User: How does a binder grip a surface where acidic side chains surround a small hydrophobic patch? The site is on an actinomycete DNA-binding protein of the MmcQ/YjbR family, and the binder is a nanobody.

Target: MGRSCRAVLSVGWLSVSAMTLDDVIAHCLAKPGAEESYPWGDEELVCKVGGKAFAFIGLSAKTVGVKSGVDAEDAAEWRDRFPDDITVSAYIGRYGWNRVDLGGRVPEDDVRELLDRSYDAIVAKLPKSKRPVV

Starting nanobody: QVQLQESGGGLVQAGGSLRLSCAASGSTSGIRFMGWYRQAPGKEREFVAAITRSGRTEYRDSVKGRFTISRDNAKNTVYLQMNSLKPEDTAVYYCAAWANEKGRLYWYWGQGTQVTVSS

Predicted structure:
Amino acid sequence: MGRSCRAVLSVGWLSVSAMTLDDVIAHCLAKPGAEESYPWGDEELVCKVGGKAFAFIGLSAKTVGVKSGVDAEDAAEWRDRFPDDITVSAYIGRYGWNRVDLGGRVPEDDVRELLDRSYDAIVAKLPKSKRPVV
Amino acid sequence: QVQLQESGGGLVQAGGSLRLSCAASGSTSGIRFMGWYRQAPGKEREFVAAITRSGRTEYRDSVKGRFTISRDNAKNTVYLQMNSLKPEDTAVYYCAAWANEKGRLYWYWGQGTQVTVSS
């Protein structure tokens, strides 16, 4: 009596294609109150909620910057899990921001979790008057 | 420039179904994804569903399992199949396209189609 092949098939590489840049953009912009901005021209899309960034999307680089912890030490857990594909964000890494390479091997579910947690962390720190209406 | 034309709205009883269509025309090669937003009177416009070129979909939590977004690539047309409709789904539904035009990203919007769900 063998184990089900479905248990083996649930490993990450069987969850197929990685999230594309467009999939990440759509996920971010689907968040309540999400607004796009282009503070640095056509190379980076910044998704904001309540005037605060929750995702920095490198349009040419195919990366997304997300708040992954309260500080660099807290955010390091994600970099330890995906050392080739998740790195410290330039300039804001000390505030818990990581950069995720969308062309790498970070599973879709983990990319979605990183985006969701970044959005939620930013919303949680907004003044009540700036929080999205659900 | 992208132009969006919605159709398929109307009046339906609670529990019923409607299928919305949105045809894109003009400079459609730059479209990154298309989707649907809705706005009820006195409320803010809210996201409903989107589909990207890769075929991945996003749904508002309250419609997941009841609504299905799909696409006909050849016609640059997206559809929203709305099943198990509830009175709270009553709104003007807007088609939306997120598109690159000459290196800049823009939202394009249709004029909207009314969906009314009576109890």

Advisor: It has to cover nonpolar groups without leaving nearby carboxylates stripped of water and unpaired. The structures and binding effects here are all computed, so experiments might show something different. Numbering runs sequentially along each chain, not by an antibody scheme, and every substitution is in the binder.

User: In CDR1, Arg32 forms a salt bridge with target Asp22. Tell me whether Arg32→Glu affects binding.

Advisor: It seems to: predicted binding weakens greatly, and no reliable bound arrangement emerges. Replacing an attractive pair with two negative charges probably causes repulsion. The starting design remains the current lead.

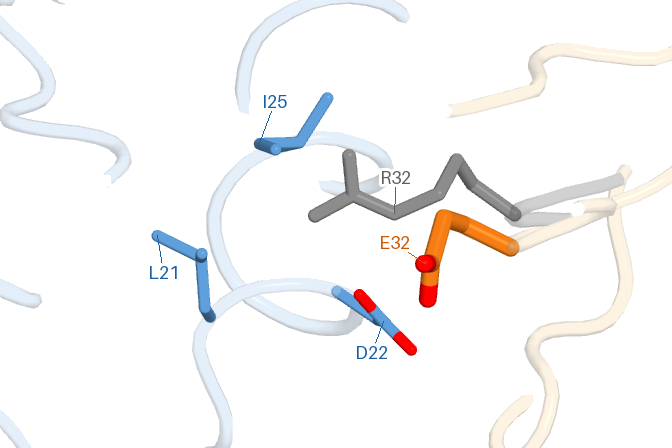
Arg32→Glu near target Leu21, Asp22 and Ile25, with the old side chain gray, the new one orange and target residues blue. Only one of the repeated predictions is pictured each time, with dashes for its possible hydrogen bonds; the text goes by what most predictions agree on, which may be fewer bonds.

User: Binder Phe33 rests on target Ile25 and Ala26, while Arg56 in CDR2 pairs with target Asp23 and Glu108. Is Arg32→Lys with Phe33→Asn and Arg56→Tyr better, worse or the same?

Advisor: About the same in the prediction, so it isn't kept. Lys32 lacks the salt bridge, Asn33 hydrogen-bonds to the backbone of target Asp22, and Tyr56 covers target Met19, Asp23 and Ala26. Gains and losses may cancel.

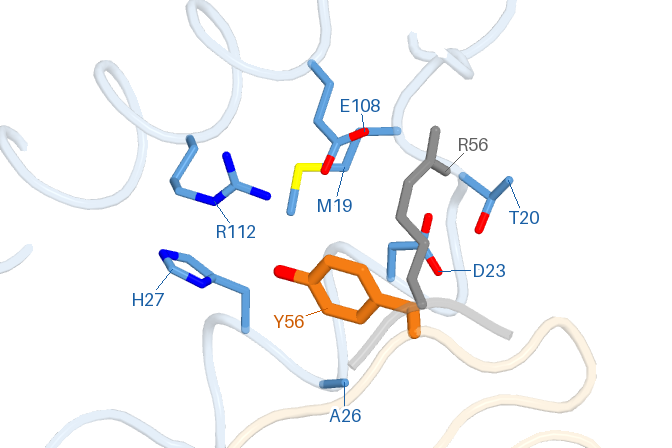
Arg56→Tyr among target Met19, Asp23, Ala26, Glu108 and Arg112.

User: Binder Ser54 hydrogen-bonds to target Asp23. What's the verdict on Ser54→Asp together with Phe33→Tyr and Arg56→Gln?

Advisor: Unfavourable, with much weaker predicted binding and no dependable structure. A new carboxylate near target Asp23, just as that residue loses its arginine partner, is a plausible cause, though Tyr33 may contribute.

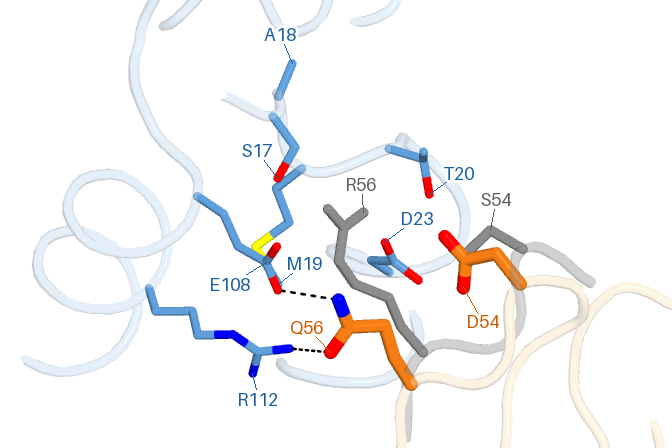
Arg56→Gln and Ser54→Asp near target Ser17, Asp23 and Glu108.

User: In CDR3, Trp107 lies against target Leu29 and hydrogen-bonds to Glu36 on a target strand. How would you describe the impact of Trp107→Arg?

Advisor: Positive, most likely: the predicted gain is large, and this becomes the current lead. Arg107 forms a salt bridge with Glu36. Binder Trp98 gives up some packing but now hydrogen-bonds to that same carboxylate, which seems well served by a positive charge plus a neutral donor.

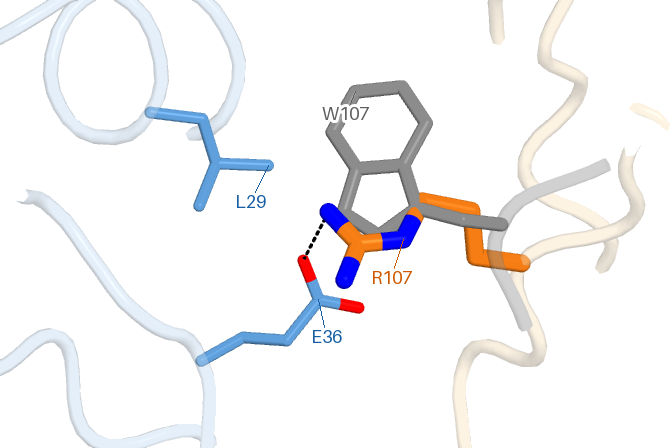
Trp107→Arg beside target Leu29 and Glu36.

User: The next step combines Gly30→Leu, Phe33→Ile and Arg56→Tyr. Gly30 has no stable contact, Phe33 lies along the target helix from Asp22 to Leu29, and Arg56 holds its salt bridges close to target Arg112. Tell me whether these affect binding.

Advisor: They seem to: predicted binding improves, and all three join Arg107 in the current lead. Ile33 touches target Asp22 and Ile25, Tyr56 lies over target Met19, Asp23 and Ala26, and Leu30 finds no steady partner. Aromatic packing and relief from repulsion by Arg112 may outweigh the lost salt bridges, but no substitution can be credited alone.

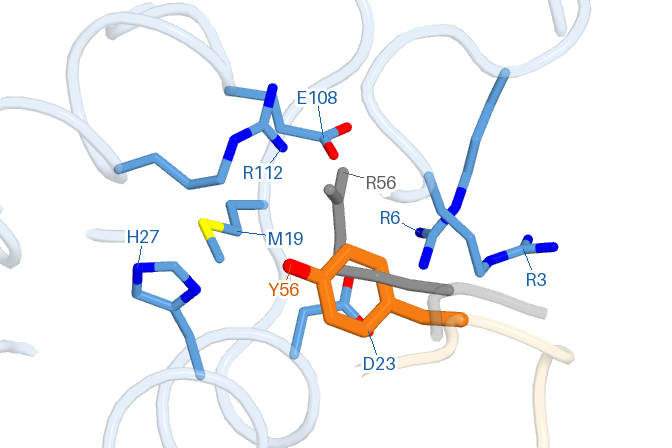
Arg56→Tyr with target Met19, Asp23, His27, Glu108 and Arg112.

User: Binder Glu58 touches target Ala26, His27 and Ala30, hydrogen-bonding to the histidine, while binder Gly55 has no regular partner. Is Arg32→Tyr with Gly55→Leu and Glu58→Ser better, worse or the same?

Advisor: Far worse, by prediction. Tyr32 meets target Asp22 and Ile25 without a salt bridge, Ser58 bonds only to the backbone of target Ala26, and Leu55 stays free. Losing both the charge pair and the His27 contact probably explains it.

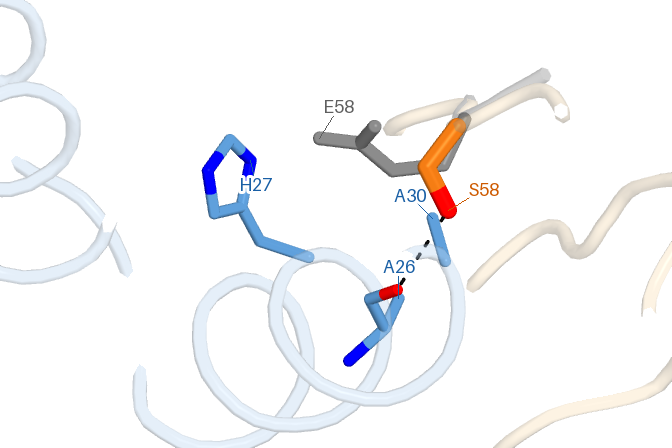
Glu58→Ser beside target Ala26, His27 and Ala30.

User: What's the verdict on Arg32→Lys, Thr57→Ala and Glu58→Leu? Unlike the other two, Thr57 makes no lasting target contact.

Advisor: Unfavourable, with weaker computed binding. Leu58 keeps the glutamate's packing but cannot hydrogen-bond to target His27, and Lys32 touches target Asp22 without a salt bridge. Contact alone apparently doesn't replace these polar interactions.

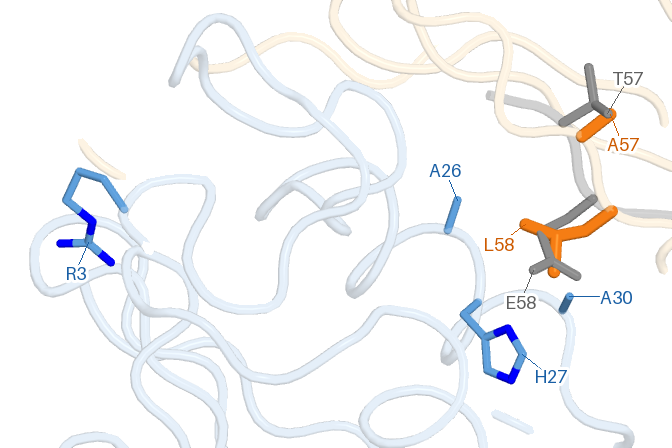
Glu58→Leu and Thr57→Ala near target Ala26, His27 and Ala30.

User: Binder Ser29, like Gly55, has no steady contact, and Lys102 only grazes target Asp42. How would you describe the impact of Ser29→Phe, Gly55→Asp and Lys102→Arg?

Advisor: Negligible, the predictions suggest, so the current lead stands. Phe29 and Asp55 gain no partner, and Arg102 still only brushes Asp42. These side chains are probably too peripheral to matter much.

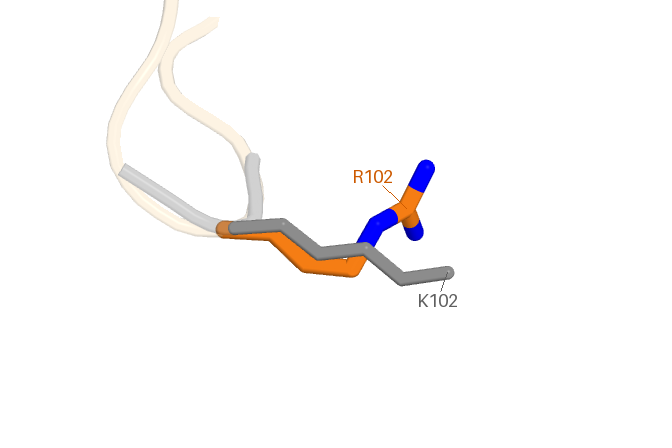
Lys102→Arg, with no target residue near enough to draw.

User: Binder Ile33 touches target Asp22 and Ile25, Arg104 rests on target Tyr38 and Asp42, and Arg107 pairs with target Glu36. Tell me whether Ile33→Val, Arg104→Ser and Arg107→Glu affect binding.

Advisor: They seem to: modelled binding weakens sharply. Val33 keeps the same neighbours, Ser104 loses Tyr38, and Glu107 puts a negative charge against Glu36. That reversal is the likeliest cause, although it isn't isolated here.

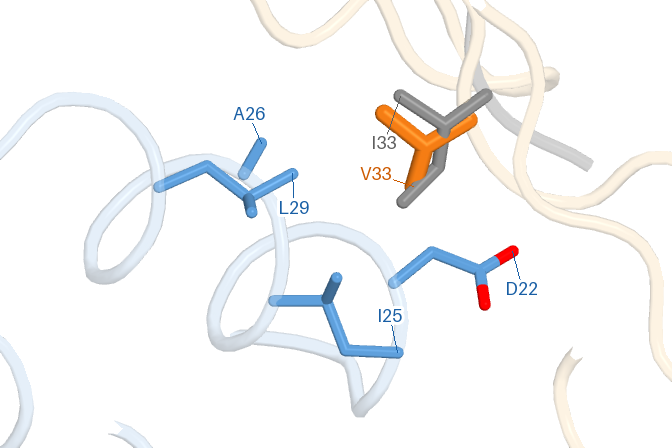
Ile33→Val facing target Asp22, Ile25, Ala26 and Leu29.

User: Binder Ile33, Tyr56 and Glu58 together cover the target from Met19 to Ala30. Is Ile33→Tyr with Tyr56→His and Glu58→Ser better, worse or the same?

Advisor: Much worse in the prediction, with no trustworthy placement on the target. There are no new contacts to interpret, but disturbing this much of the grip on the helix may be too costly.

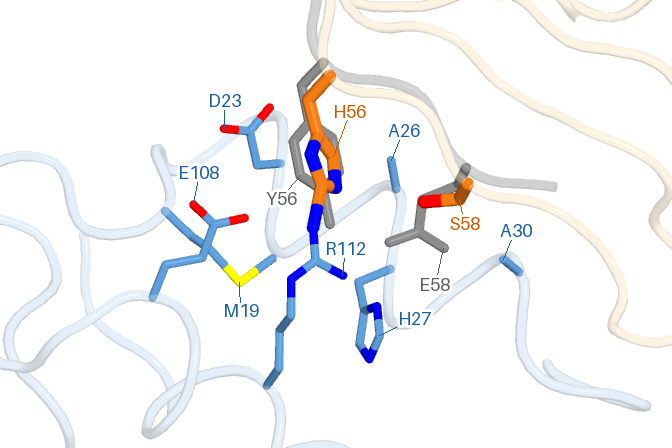
Tyr56→His and Glu58→Ser near target Met19, Asp23, Ala26, His27 and Ala30.

User: What's the verdict on Gly55→Asp alone, at that contact-free CDR2 position?

Advisor: Neutral. Predicted binding is essentially unchanged, and the substitution isn't kept. Asp55 has no stable contact, which may be why its charge is tolerated. Binder Thr52 and Ser54 regain hydrogen bonds to target Asp23, without evident benefit.

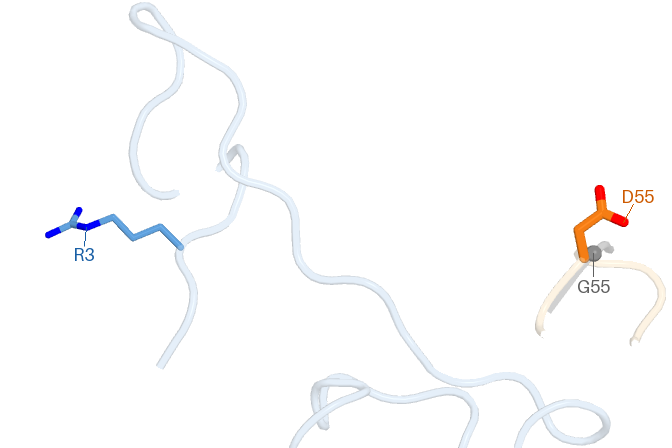
Gly55→Asp with target Arg3.

User: Binder Thr52 sits against target Asp22. How would you describe the impact of Thr52→Lys?

Advisor: Strongly negative, most likely: the prediction yields no convincing complex. Lysine might seem suited to an acidic neighbour, but this position may lack room for a long side chain.

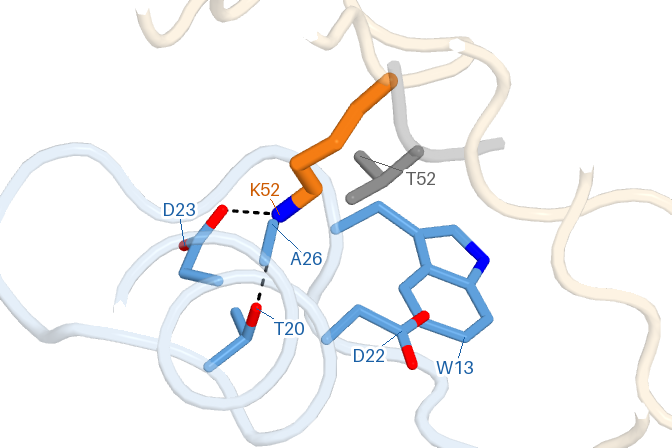
Thr52→Lys near target Thr20, Asp22, Asp23 and Ala26.

User: Binder Leu105 shares target Ile25 with Ile33 and makes a backbone hydrogen bond to target Tyr38. Binder Ala99 has no persistent contact. Tell me whether Ile33→Phe, Ala99→Ser and Leu105→Tyr affect binding.

Advisor: They seem to: predicted binding weakens. Tyr105 adds contacts with target Asp22 and Leu59, and Phe33 reaches target Ala26, but the backbone bond between binder Gly103 and target Glu43 disappears, as does the contact of framework Phe47 with target Leu29. The larger rings may displace other parts of the interface.

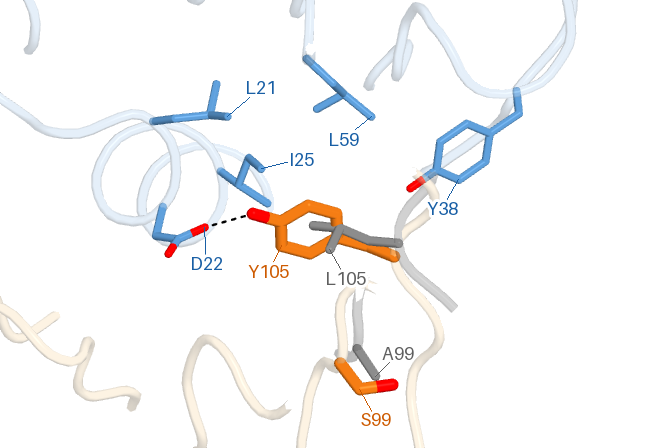
Leu105→Tyr and Ala99→Ser with target Asp22, Ile25, Tyr38 and Leu59.

User: With those Gly103 and Leu105 contacts intact in the current lead, and Tyr56 over target Met19, is Tyr56→Lys with Gly103→Lys and Leu105→Val better, worse or the same?

Advisor: Worse, as modelled. Lys56 pairs with target Glu108 but approaches target Arg112 and leaves Met19 and Ala26. Lys103 bonds to the backbone of target Asp42 instead of Glu43, and Val105 loses target Ile25 and the backbone bond to Tyr38. The added charge apparently cannot repay those losses.

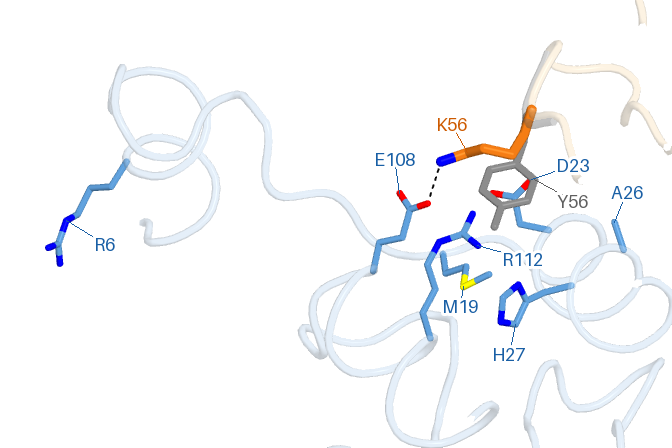
Tyr56→Lys among target Met19, Asp23, Glu108 and Arg112.

User: What's the verdict on Arg32→Phe alone, replacing the partner of target Asp22?

Advisor: Unfavourable, with far weaker binding expected. The ring lies against target Asp22 and Ile25 but offers the carboxylate no countercharge. As a single substitution, this points to the arginine's salt bridge as important.

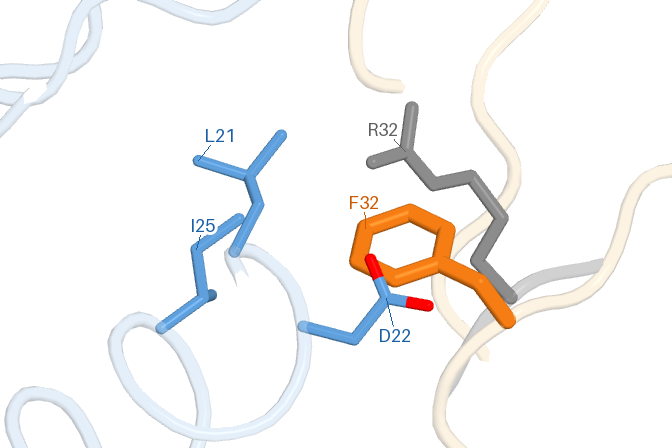
Arg32→Phe beside target Leu21, Asp22 and Ile25.

User: How would you describe the impact of Gly55→Trp, where the glycine holds on to nothing in the target?

Advisor: Negligible, most likely, with predicted binding level and the current lead unchanged. Even tryptophan finds no steady contact, suggesting open space around this position.

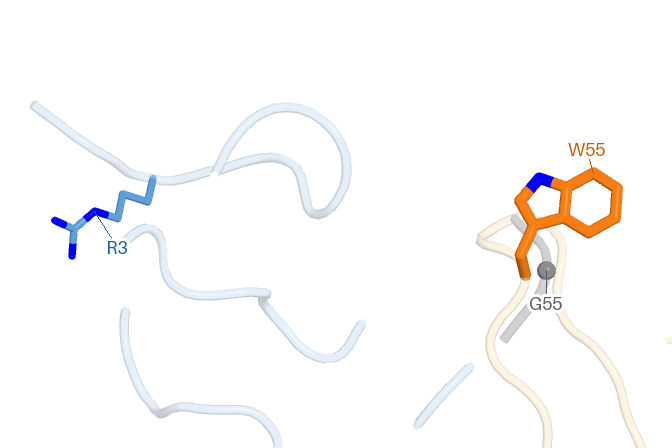
Gly55→Trp with target Arg3.

User: Binder Trp98 touches target Leu29 and hydrogen-bonds to target Glu36, while Arg32 and Arg104 meet target Asp22 and Tyr38, respectively. Tell me whether Arg32→Phe, Trp98→Tyr and Arg104→Trp affect binding.

Advisor: They seem to: computed binding falls steeply. Phe32 again lacks the salt bridge, Tyr98 loses the Glu36 bond, and Trp104 lies on target Gly41 and Asp42, away from Tyr38. Phe32 alone has a large effect, so the cost of the others is unclear.

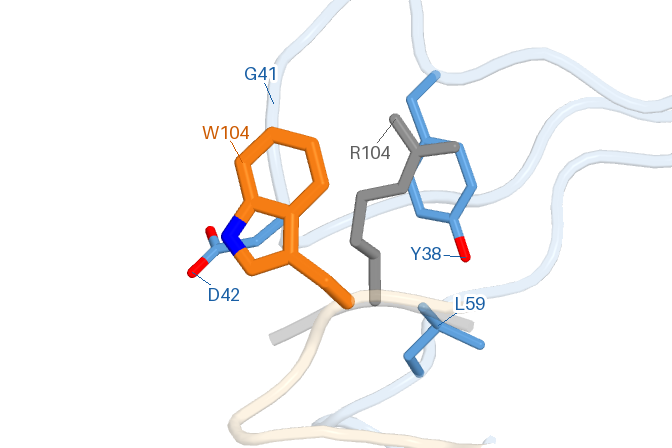
Arg104→Trp near target Tyr38, Gly41, Asp42 and Leu59.

User: Binder Ile33 meets the target helix, while Gly103 and Arg104 hold the target loop containing Asp42 and Glu43. Is Ile33→Arg with Gly103→Lys and Arg104→Asp better, worse or the same?

Advisor: Far worse, by prediction, and without a credible bound structure. Arg33 may fit poorly beside nonpolar target Ile25, and the acidic loop may repel Asp104.

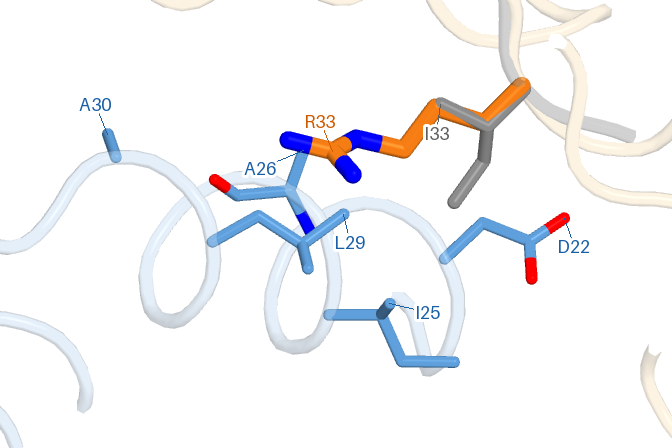
Ile33→Arg, overlaid on the earlier design's pose, near target Asp22, Ile25, Ala26 and Leu29.

User: Which design ranks highest overall?

Advisor: The one carrying Gly30→Leu, Phe33→Ile, Arg56→Tyr and Trp107→Arg. Its predicted binding is far better than that of the starting design, and its interface is modelled with confidence.

Its sequence: QVQLQESGGGLVQAGGSLRLSCAASGSTSLIRIMGWYRQAPGKEREFVAAITRSGYTEYRDSVKGRFTISRDNAKNTVYLQMNSLKPEDTAVYYCAAWANEKGRLYRYWGQGTQVTVSS

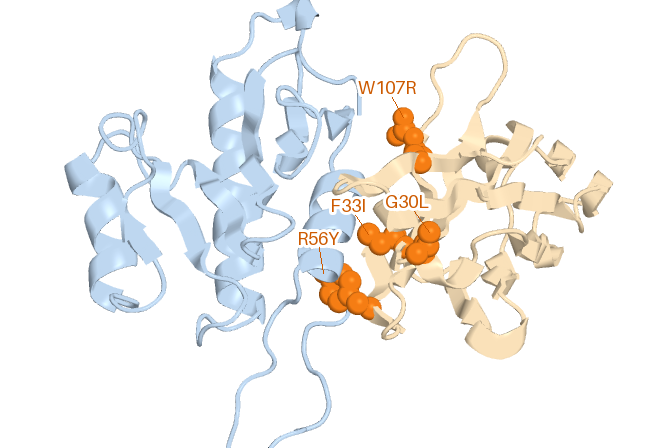
The whole final complex, with the target pale blue, the binder pale orange and side chains that differ from the start as orange spheres.

User: What does this target want from a binder?

Advisor: The predictions favour arginines at binder positions 32 and 107, paired with target Asp22 and Glu36. Single substitutions support both. Along the target helix, they favour nonpolar cover from Ile33, Phe47 and Tyr56, a compact Thr52, and Glu58 to hydrogen-bond with target His27. In CDR3, they favour Trp98 as a donor to target Glu36, with Gly103, Arg104 and Leu105 holding the target loop from Tyr38 to Glu43. Apart from Thr52, these supporting choices rest on contacts or combined substitutions, so they are less certain.

Binder positions 29, 55 and 102 appear tolerant. The predictions argue against acids facing target carboxylates, aromatic rings at position 32 and lysine at position 52. Although the site is acidic, positive charge seems to help only where it fits and reaches a partner.